Researcher: The target is the Clp protease adaptor protein ClpS from Opitutaceae: MADDTQHPFHSSPPQESPGPETQVHLTPDGHWRVVVINDPVNLMSYLVLVLRKVLGIDEDTARKYMMAVHEDGRAAVWSGLREKAEHYAFSLQQWHLNAIIEPDDTSAP

The starting nanobody, numbered sequentially, is: QVQLVESGGGLVQAGGSLRLSCAASGFTSSILLEAWYRQAPGKEREWVAAIQPEDGDTKYADSVKGRFTISRDNAKNTVYLQMNSLKPEDTAVYYCYVRSSGAYWGQGTQVTVSA

Predicted structure:
Amino acid sequence: MADDTQHPFHSSPPQESPGPETQVHLTPDGHWRVVVINDPVNLMSYLVLVLRKVLGIDEDTARKYMMAVHEDGRAAVWSGLREKAEHYAFSLQQWHLNAIIEPDDTSAP
Amino acid sequence: QVQLVESGGGLVQAGGSLRLSCAASGFTSSILLEAWYRQAPGKEREWVAAIQPEDGDTKYADSVKGRFTISRDNAKNTVYLQMNSLKPEDTAVYYCYVRSSGAYWGQGTQVTVSA
Repeated sequence: MADDTQHPFHSSPPQESPGPETQVHLTPDGHWRVVVINDPVNLMSYLVLVLRKVLGIDEDTARKYMMAVHEDGRAAVWSGLREKAEHYAFSLQQWHLNAIIEPDDTSAP
Repeated sequence: QVQLVESGGGLVQAGGSLRLSCAASGFTSSILLEAWYRQAPGKEREWVAAIQPEDGDTKYADSVKGRFTISRDNAKNTVYLQMNSLKPEDTAVYYCYVRSSGAYWGQGTQVTVSA
């Protein structure tokens, strides 16, 4: 199913006198996660290096994500608001990782 | 000024061996990853092997595991692909690939494996 209706929600700066509908439209809903998908060329050490540089995480955390990418084929490495998830995914892609974002609908928190 | 100079390709009989070399020069940033790719006529380029220069970690495509070995000489800044037990299916242009401040490709070297 490709029916995703949440895409056009940050096309303009916040308005000074928004109505309630405008506030709901501009407020991000739910959480998004940044997912790294395994690419055979990307060695374990390269993944750790890039994850530390882009996400600013410590080595132990980066190694845990790296292991998940290699063992499971993918790992969720960050979650939060969509705009920041998009920024991180773009940055990871510039370091030649296969990175995507997806809605984090499975989490209660 | 970045140069990747490949060598070692040629014609070899099935079961034989070749060693490819890729000498890297002119890089102003650390080399972060080196790899070999190959492309057979009419097919998409595919990854073959990779090495991390900093720690020597290596990884291989399933089709070449146990037959090919990637290595590097840190002093010469040169990466090698030792290819043993060659098969006709290994016939391809082999490309050196380097990541540093960007991604860089060699011009390729032909490997032809005859029956």

Modeller: However plausible, the structures and binding effects here are computed, not measured.

Researcher: How does Arg99→Lys, in the binder's CDR3, affect recognition?

Modeller: The starting design has no reliable pose, so its contacts are unknown. Predicted recognition suffers, and the variant's placement is also uncertain.

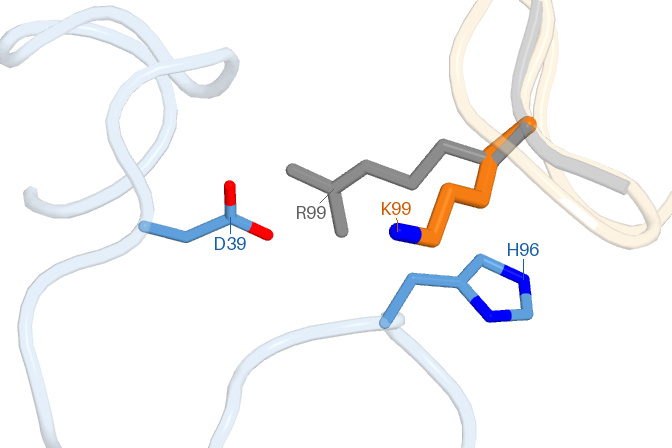
Arg99→Lys with target Asp39 and His96, old binder overlaid on the new pose; old side chains are gray, new ones orange and target residues blue. Dashes in these pictures mark polar contacts in a single prediction; the discussion ignores those that don't recur across predictions.

Researcher: Does Ser29→Phe/Glu34→Met/Gln52→Thr, across CDR1 and CDR2, bind more tightly or more loosely?

Modeller: More loosely, by prediction. Neither version docks convincingly, so contacts offer no explanation.

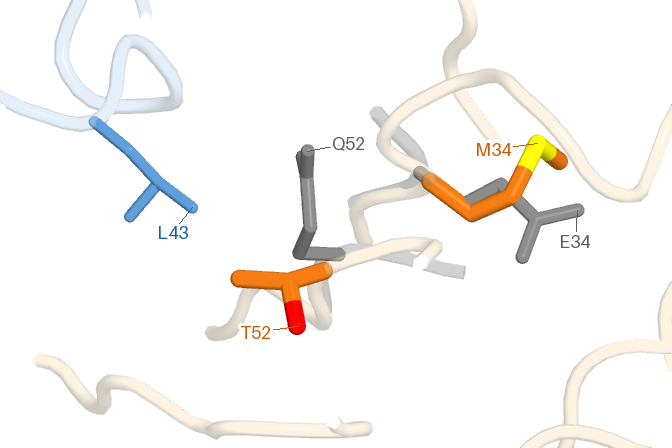
Gln52→Thr and Glu34→Met with target Leu43, old binder overlaid on the new pose.

Researcher: Could Asp55→Arg/Thr58→Val/Arg99→Lys, in CDR2 and CDR3, tighten the hold?

Modeller: No, the modelled hold is looser. CDR2 swaps an acid for a base, but without a dependable pose I cannot blame that.

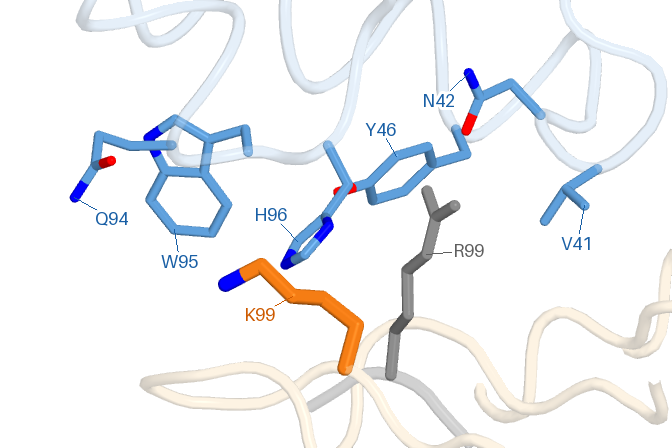
Arg99→Lys with target Asn42, Tyr46 and His96.

Researcher: What does Arg99→Asn do to recognition?

Modeller: It is predicted to suffer, with the pose still unresolved. Neither another base nor a short amide matches arginine here.

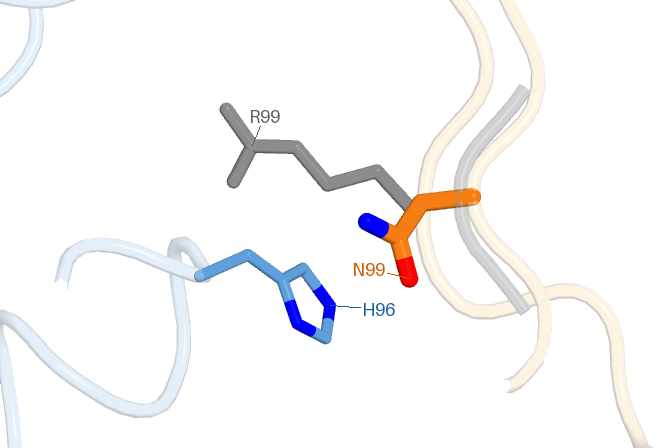
Arg99→Asn with target His96, old binder overlaid on the new pose.

Researcher: Is binding tighter or looser with Leu32→Met/Asp57→Arg/Ala103→Gly, one change per CDR?

Modeller: Looser, as computed, and there are no trustworthy contacts to say why.

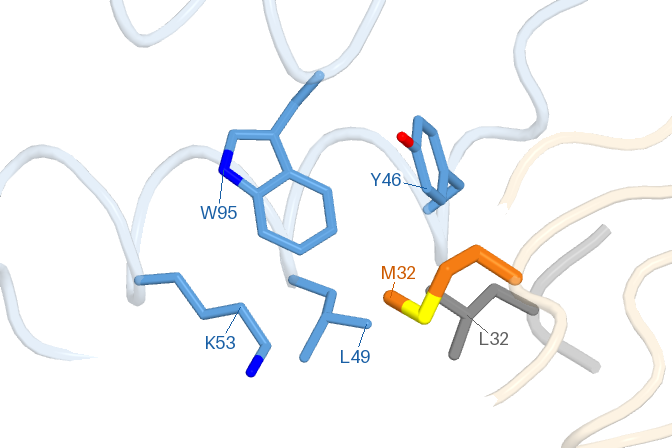
Leu32→Met with target Tyr46, Leu49 and Trp95.

Researcher: Could Leu33→Ala/Gln52→Leu/Asp55→Gly, in CDR1 and CDR2, strengthen the hold?

Modeller: No, a looser hold is expected. Placement remains doubtful, so the starting design stays the parent sequence.

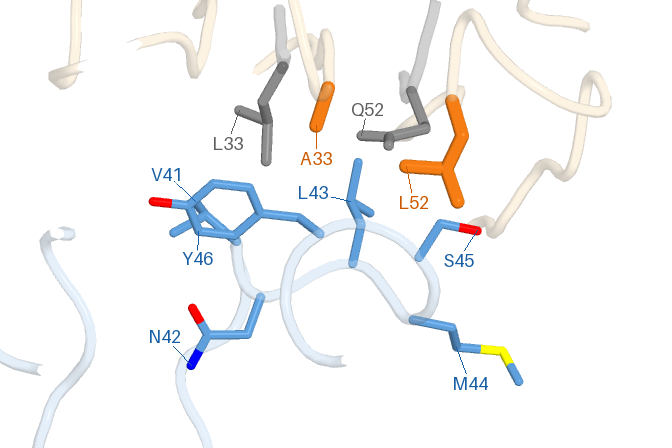
Gln52→Leu and Leu33→Ala with target Leu43, Ser45 and Tyr46.

Researcher: How does Asp57→Glu, in CDR2, affect recognition?

Modeller: Predicted recognition improves greatly, and a confident pose appears. Glu57 lies against the target's Leu43 and Met44, hydrogen-bonding to the backbone of Met44 and Ser45 and to the Ser45 side chain. Those two residues begin a helix, where exposed backbone NH groups welcome a carboxylate. The extra methylene probably supplies the reach. This becomes the parent sequence.

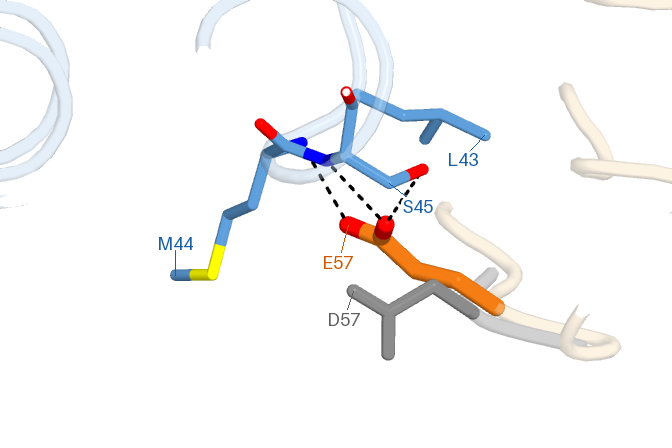
Asp57→Glu with target Leu43, Met44 and Ser45.

Researcher: Ala50, in CDR2, touches the target's Leu43. Does Ala50→Val bind more tightly or more loosely?

Modeller: Far more loosely, in the prediction. Val50 reaches target Val41 as well as Leu43, but the binder's Leu33 and Lys59 lose Leu43, and Lys59 loses its hydrogen bond to the target's Pro40 backbone. The branched side chain probably crowds a snug fit.

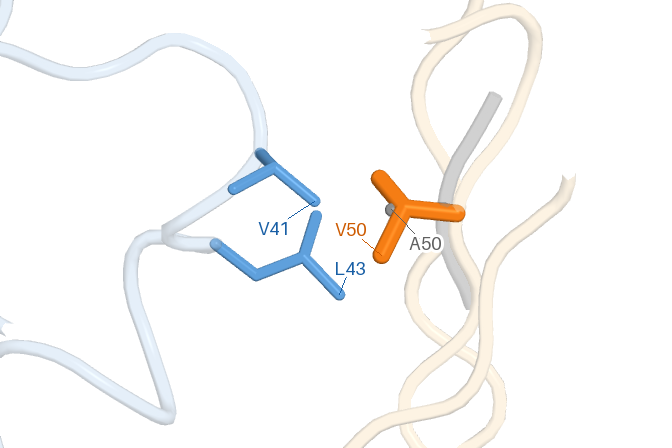
Ala50→Val with target Val41 and Leu43.

Researcher: Leu33 meets target Val41 and Leu43, Glu57 caps the helix, and Arg99 hydrogen-bonds to target Asn42 while lying along Tyr46 and His96. Could Leu33→Phe/Glu57→Lys/Arg99→Lys tighten the hold?

Modeller: No, the predicted hold is much looser, and the pose becomes unreliable. Lysine should suit the helix's NH groups poorly, though the other changes may contribute.

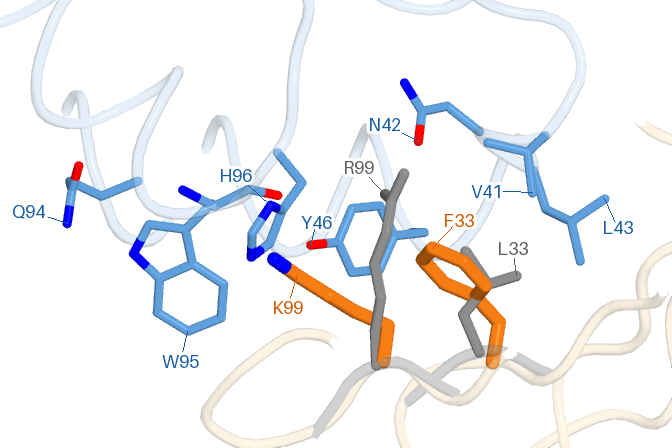
Arg99→Lys and Leu33→Phe with target Val41, Leu43 and Tyr46, overlaid on the parent's pose.

Researcher: Leu32, in CDR1, rests against target Tyr46 and Leu49. What does Leu32→Ile do to recognition?

Modeller: Modelled recognition suffers. Ile32 keeps Tyr46 and gains target Trp95 but loses Leu49. Binder Tyr97 gains contact with target Val41, and Arg99 a hydrogen bond to Tyr46, yet these do not compensate. Covering Leu49 may matter more.

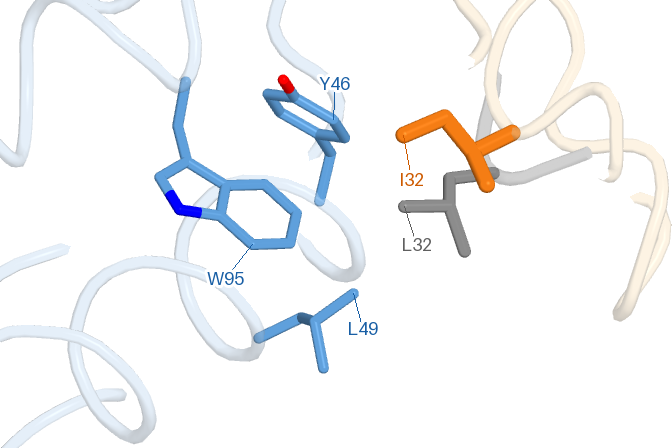
Leu32→Ile with target Tyr46, Leu49 and Trp95.

Researcher: Leu33 and Glu57 sit as before, and CDR3's Tyr97 grazes target Val41 and His96. Is Leu33→Trp/Glu57→Asp/Tyr97→Phe tighter or looser?

Modeller: Much looser, by prediction, with no credible pose. Undoing the earlier gain at 57 could be enough, so the aromatic changes cannot be judged separately.

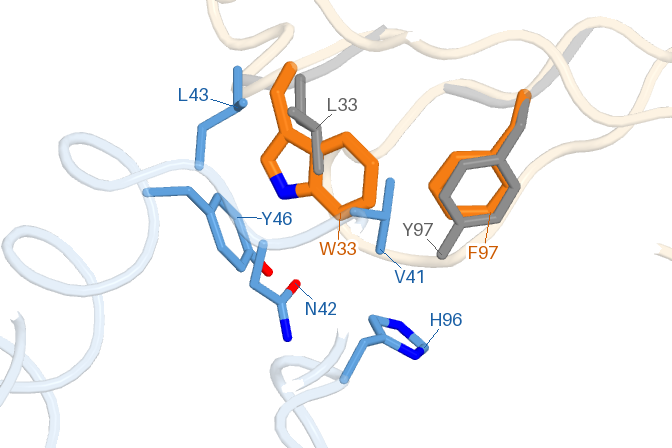
Leu33→Trp and Tyr97→Phe with target Val41, Leu43 and His96, overlaid on the parent's pose.

Researcher: Could Tyr97→Ile, at that same lightly touching position, improve the hold?

Modeller: No, the computed hold is far looser and the pose uncertain. Such faint contacts do not explain it; perhaps the ring supports the binder's own CDR3.

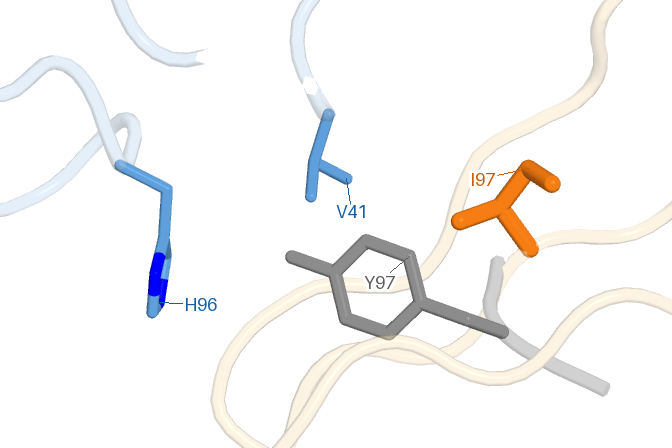
Tyr97→Ile with target Val41 and His96.

Researcher: Leu32 touches target Tyr46 and Leu49, Gln52 skims Leu43 and Ser45, and CDR3's Ser101 has no consistent partner. How does Leu32→Phe/Gln52→Val/Ser101→Gly affect recognition?

Modeller: Predicted recognition improves. Phe32 spans target Tyr46, Leu49 and Trp95, Val52 settles against Leu43, and Gly101 brushes Gln94. Binder Asp55 gains a hydrogen bond to Ser45, while Lys59 loses its bond to the Pro40 backbone. Fuller hydrophobic coverage is a plausible reason, though no change is isolated. All three join Glu57 in the parent sequence.

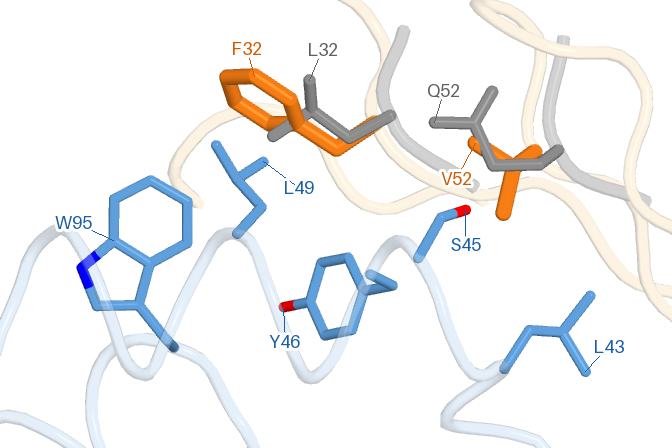
Leu32→Phe and Gln52→Val with target Leu43, Tyr46, Leu49 and Trp95.

Researcher: Val52 now contacts target Leu43, Glu57 still caps the helix, and Arg99 hydrogen-bonds to both Asn42 and Tyr46. Does Val52→Phe/Glu57→Asp/Arg99→Gln bind more tightly or more loosely?

Modeller: Far more loosely, as modelled, without a settled pose. Shortening two hydrogen-bonding side chains and adding bulk near Leu43 could each be costly.

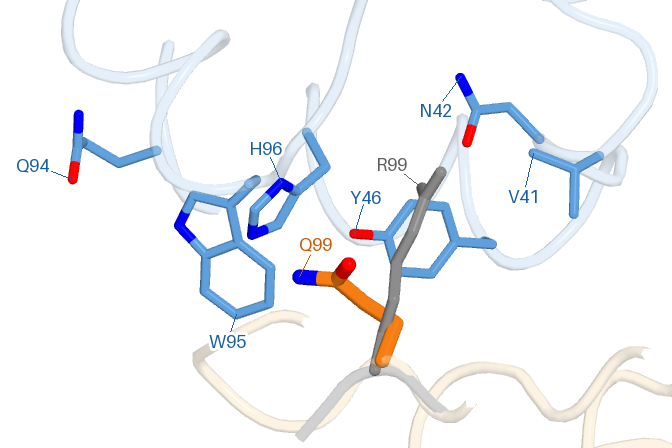
Arg99→Gln with target Asn42, Tyr46 and His96, overlaid on the parent's pose.

Researcher: Phe32 covers the target's Tyr46, Leu49 and Trp95, with Val52 and Glu57 at Leu43. Could Phe32→Tyr/Val52→Leu/Glu57→Ile tighten the hold?

Modeller: No, a much looser hold is expected, and the docking turns doubtful. Isoleucine cannot make glutamate's hydrogen bonds, which is one likely cause.

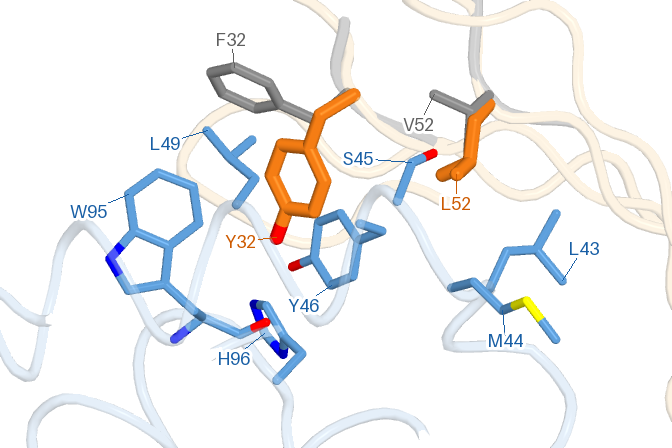
Phe32→Tyr and Val52→Leu with target Leu43, Tyr46 and Trp95, overlaid on the parent's pose.

Researcher: Phe32 and Arg99 both contact target Tyr46, and Thr58 only skirts Leu43. What does Phe32→Tyr/Thr58→Val/Arg99→Tyr do to recognition?

Modeller: It suffers badly in the prediction. Tyr32 touches target Leu49, Lys53 and Trp95 but leaves Tyr46. Tyr99 abandons Asn42 and Tyr46 for Gln94 and Trp95, hydrogen-bonding to the Gln94 backbone. Val58 remains marginal. Binder Val52 picks up Tyr46, and Lys59 bonds to the Pro40 and Asn42 backbone, but Leu33 loses Val41 and Leu43, and binder Tyr37 loses Val41. The interface seems to shift, sacrificing central packing.

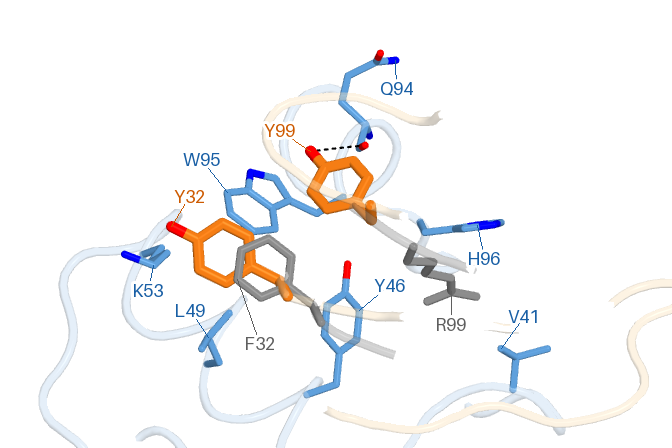
Arg99→Tyr and Phe32→Tyr with target Tyr46, Leu49, Gln94 and Trp95.

Researcher: Phe32 and Arg99 keep their contacts in the parent sequence, and Gly101 is just within reach of target Gln94. Is Phe32→Leu/Arg99→Tyr/Gly101→Arg tighter or looser?

Modeller: Much looser, by computation, with no reliable placement. Losing the ring at 32 and arginine's bonds at 99 may both matter.

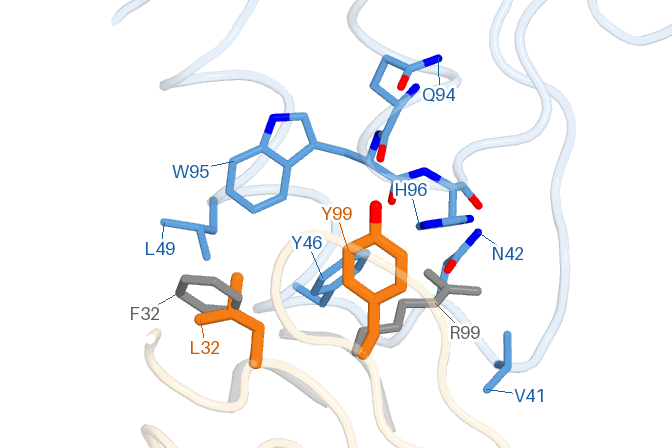
Arg99→Tyr and Phe32→Leu with target Asn42, Tyr46 and Trp95, overlaid on the parent's pose.

Researcher: Ile51, in CDR2, grazes target Leu43, Tyr97 grazes Val41 and His96, and Arg99 bridges Asn42 and Tyr46. Could Ile51→Val/Tyr97→Met/Arg99→Trp tighten the hold?

Modeller: No, the predicted hold is far looser and the pose unclear. That fits earlier replacements at 97 and 99, without singling out either.

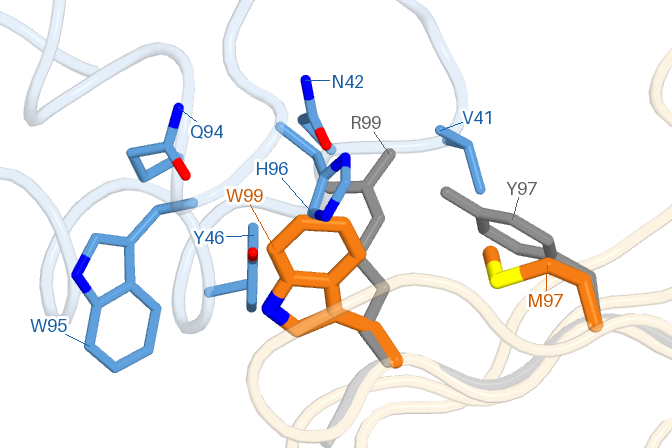
Arg99→Trp and Tyr97→Met with target Val41, Asn42, Tyr46 and His96, overlaid on the parent's pose.

Researcher: Which design is best overall?

Modeller: The one carrying Leu32→Phe/Gln52→Val/Asp57→Glu/Ser101→Gly, with a confident interface and far better predicted binding than the start: QVQLVESGGGLVQAGGSLRLSCAASGFTSSIFLEAWYRQAPGKEREWVAAIVPEDGETKYADSVKGRFTISRDNAKNTVYLQMNSLKPEDTAVYYCYVRSGGAYWGQGTQVTVSA

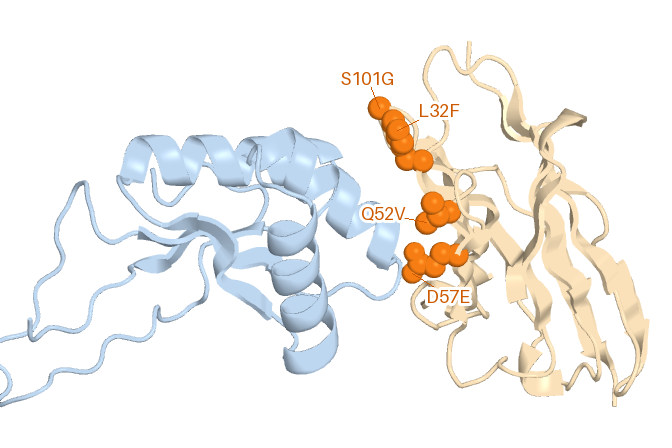
The final complex, target pale blue and binder pale orange, with side chains that differ from the start as orange spheres.

Researcher: What does this target want from a binder?

Modeller: The predictions favor glutamate at binder position 57, capping the target helix at Met44 and Ser45, with Asp55 also bonding to Ser45. They favor compact hydrophobic residues around target Leu43, namely Leu33, Ala50 and Val52, assisted by Lys59. Framework Tyr37 and Trp47 cover target Val41, and Trp47 also meets Pro40. Phenylalanine at 32 appears to suit the target's Tyr46, Leu49 and Trp95 patch. Arg99 supplies a long hydrogen-bond donor for Asn42 and Tyr46 and, with Ala103, contacts target His96.

The clearest things to avoid, on these predictions, are aspartate at 57, valine at 50, isoleucine at 32 or 97, and replacing Arg99. Extra contacts seem to help only when the packing around the target's Leu43 and Leu49 survives.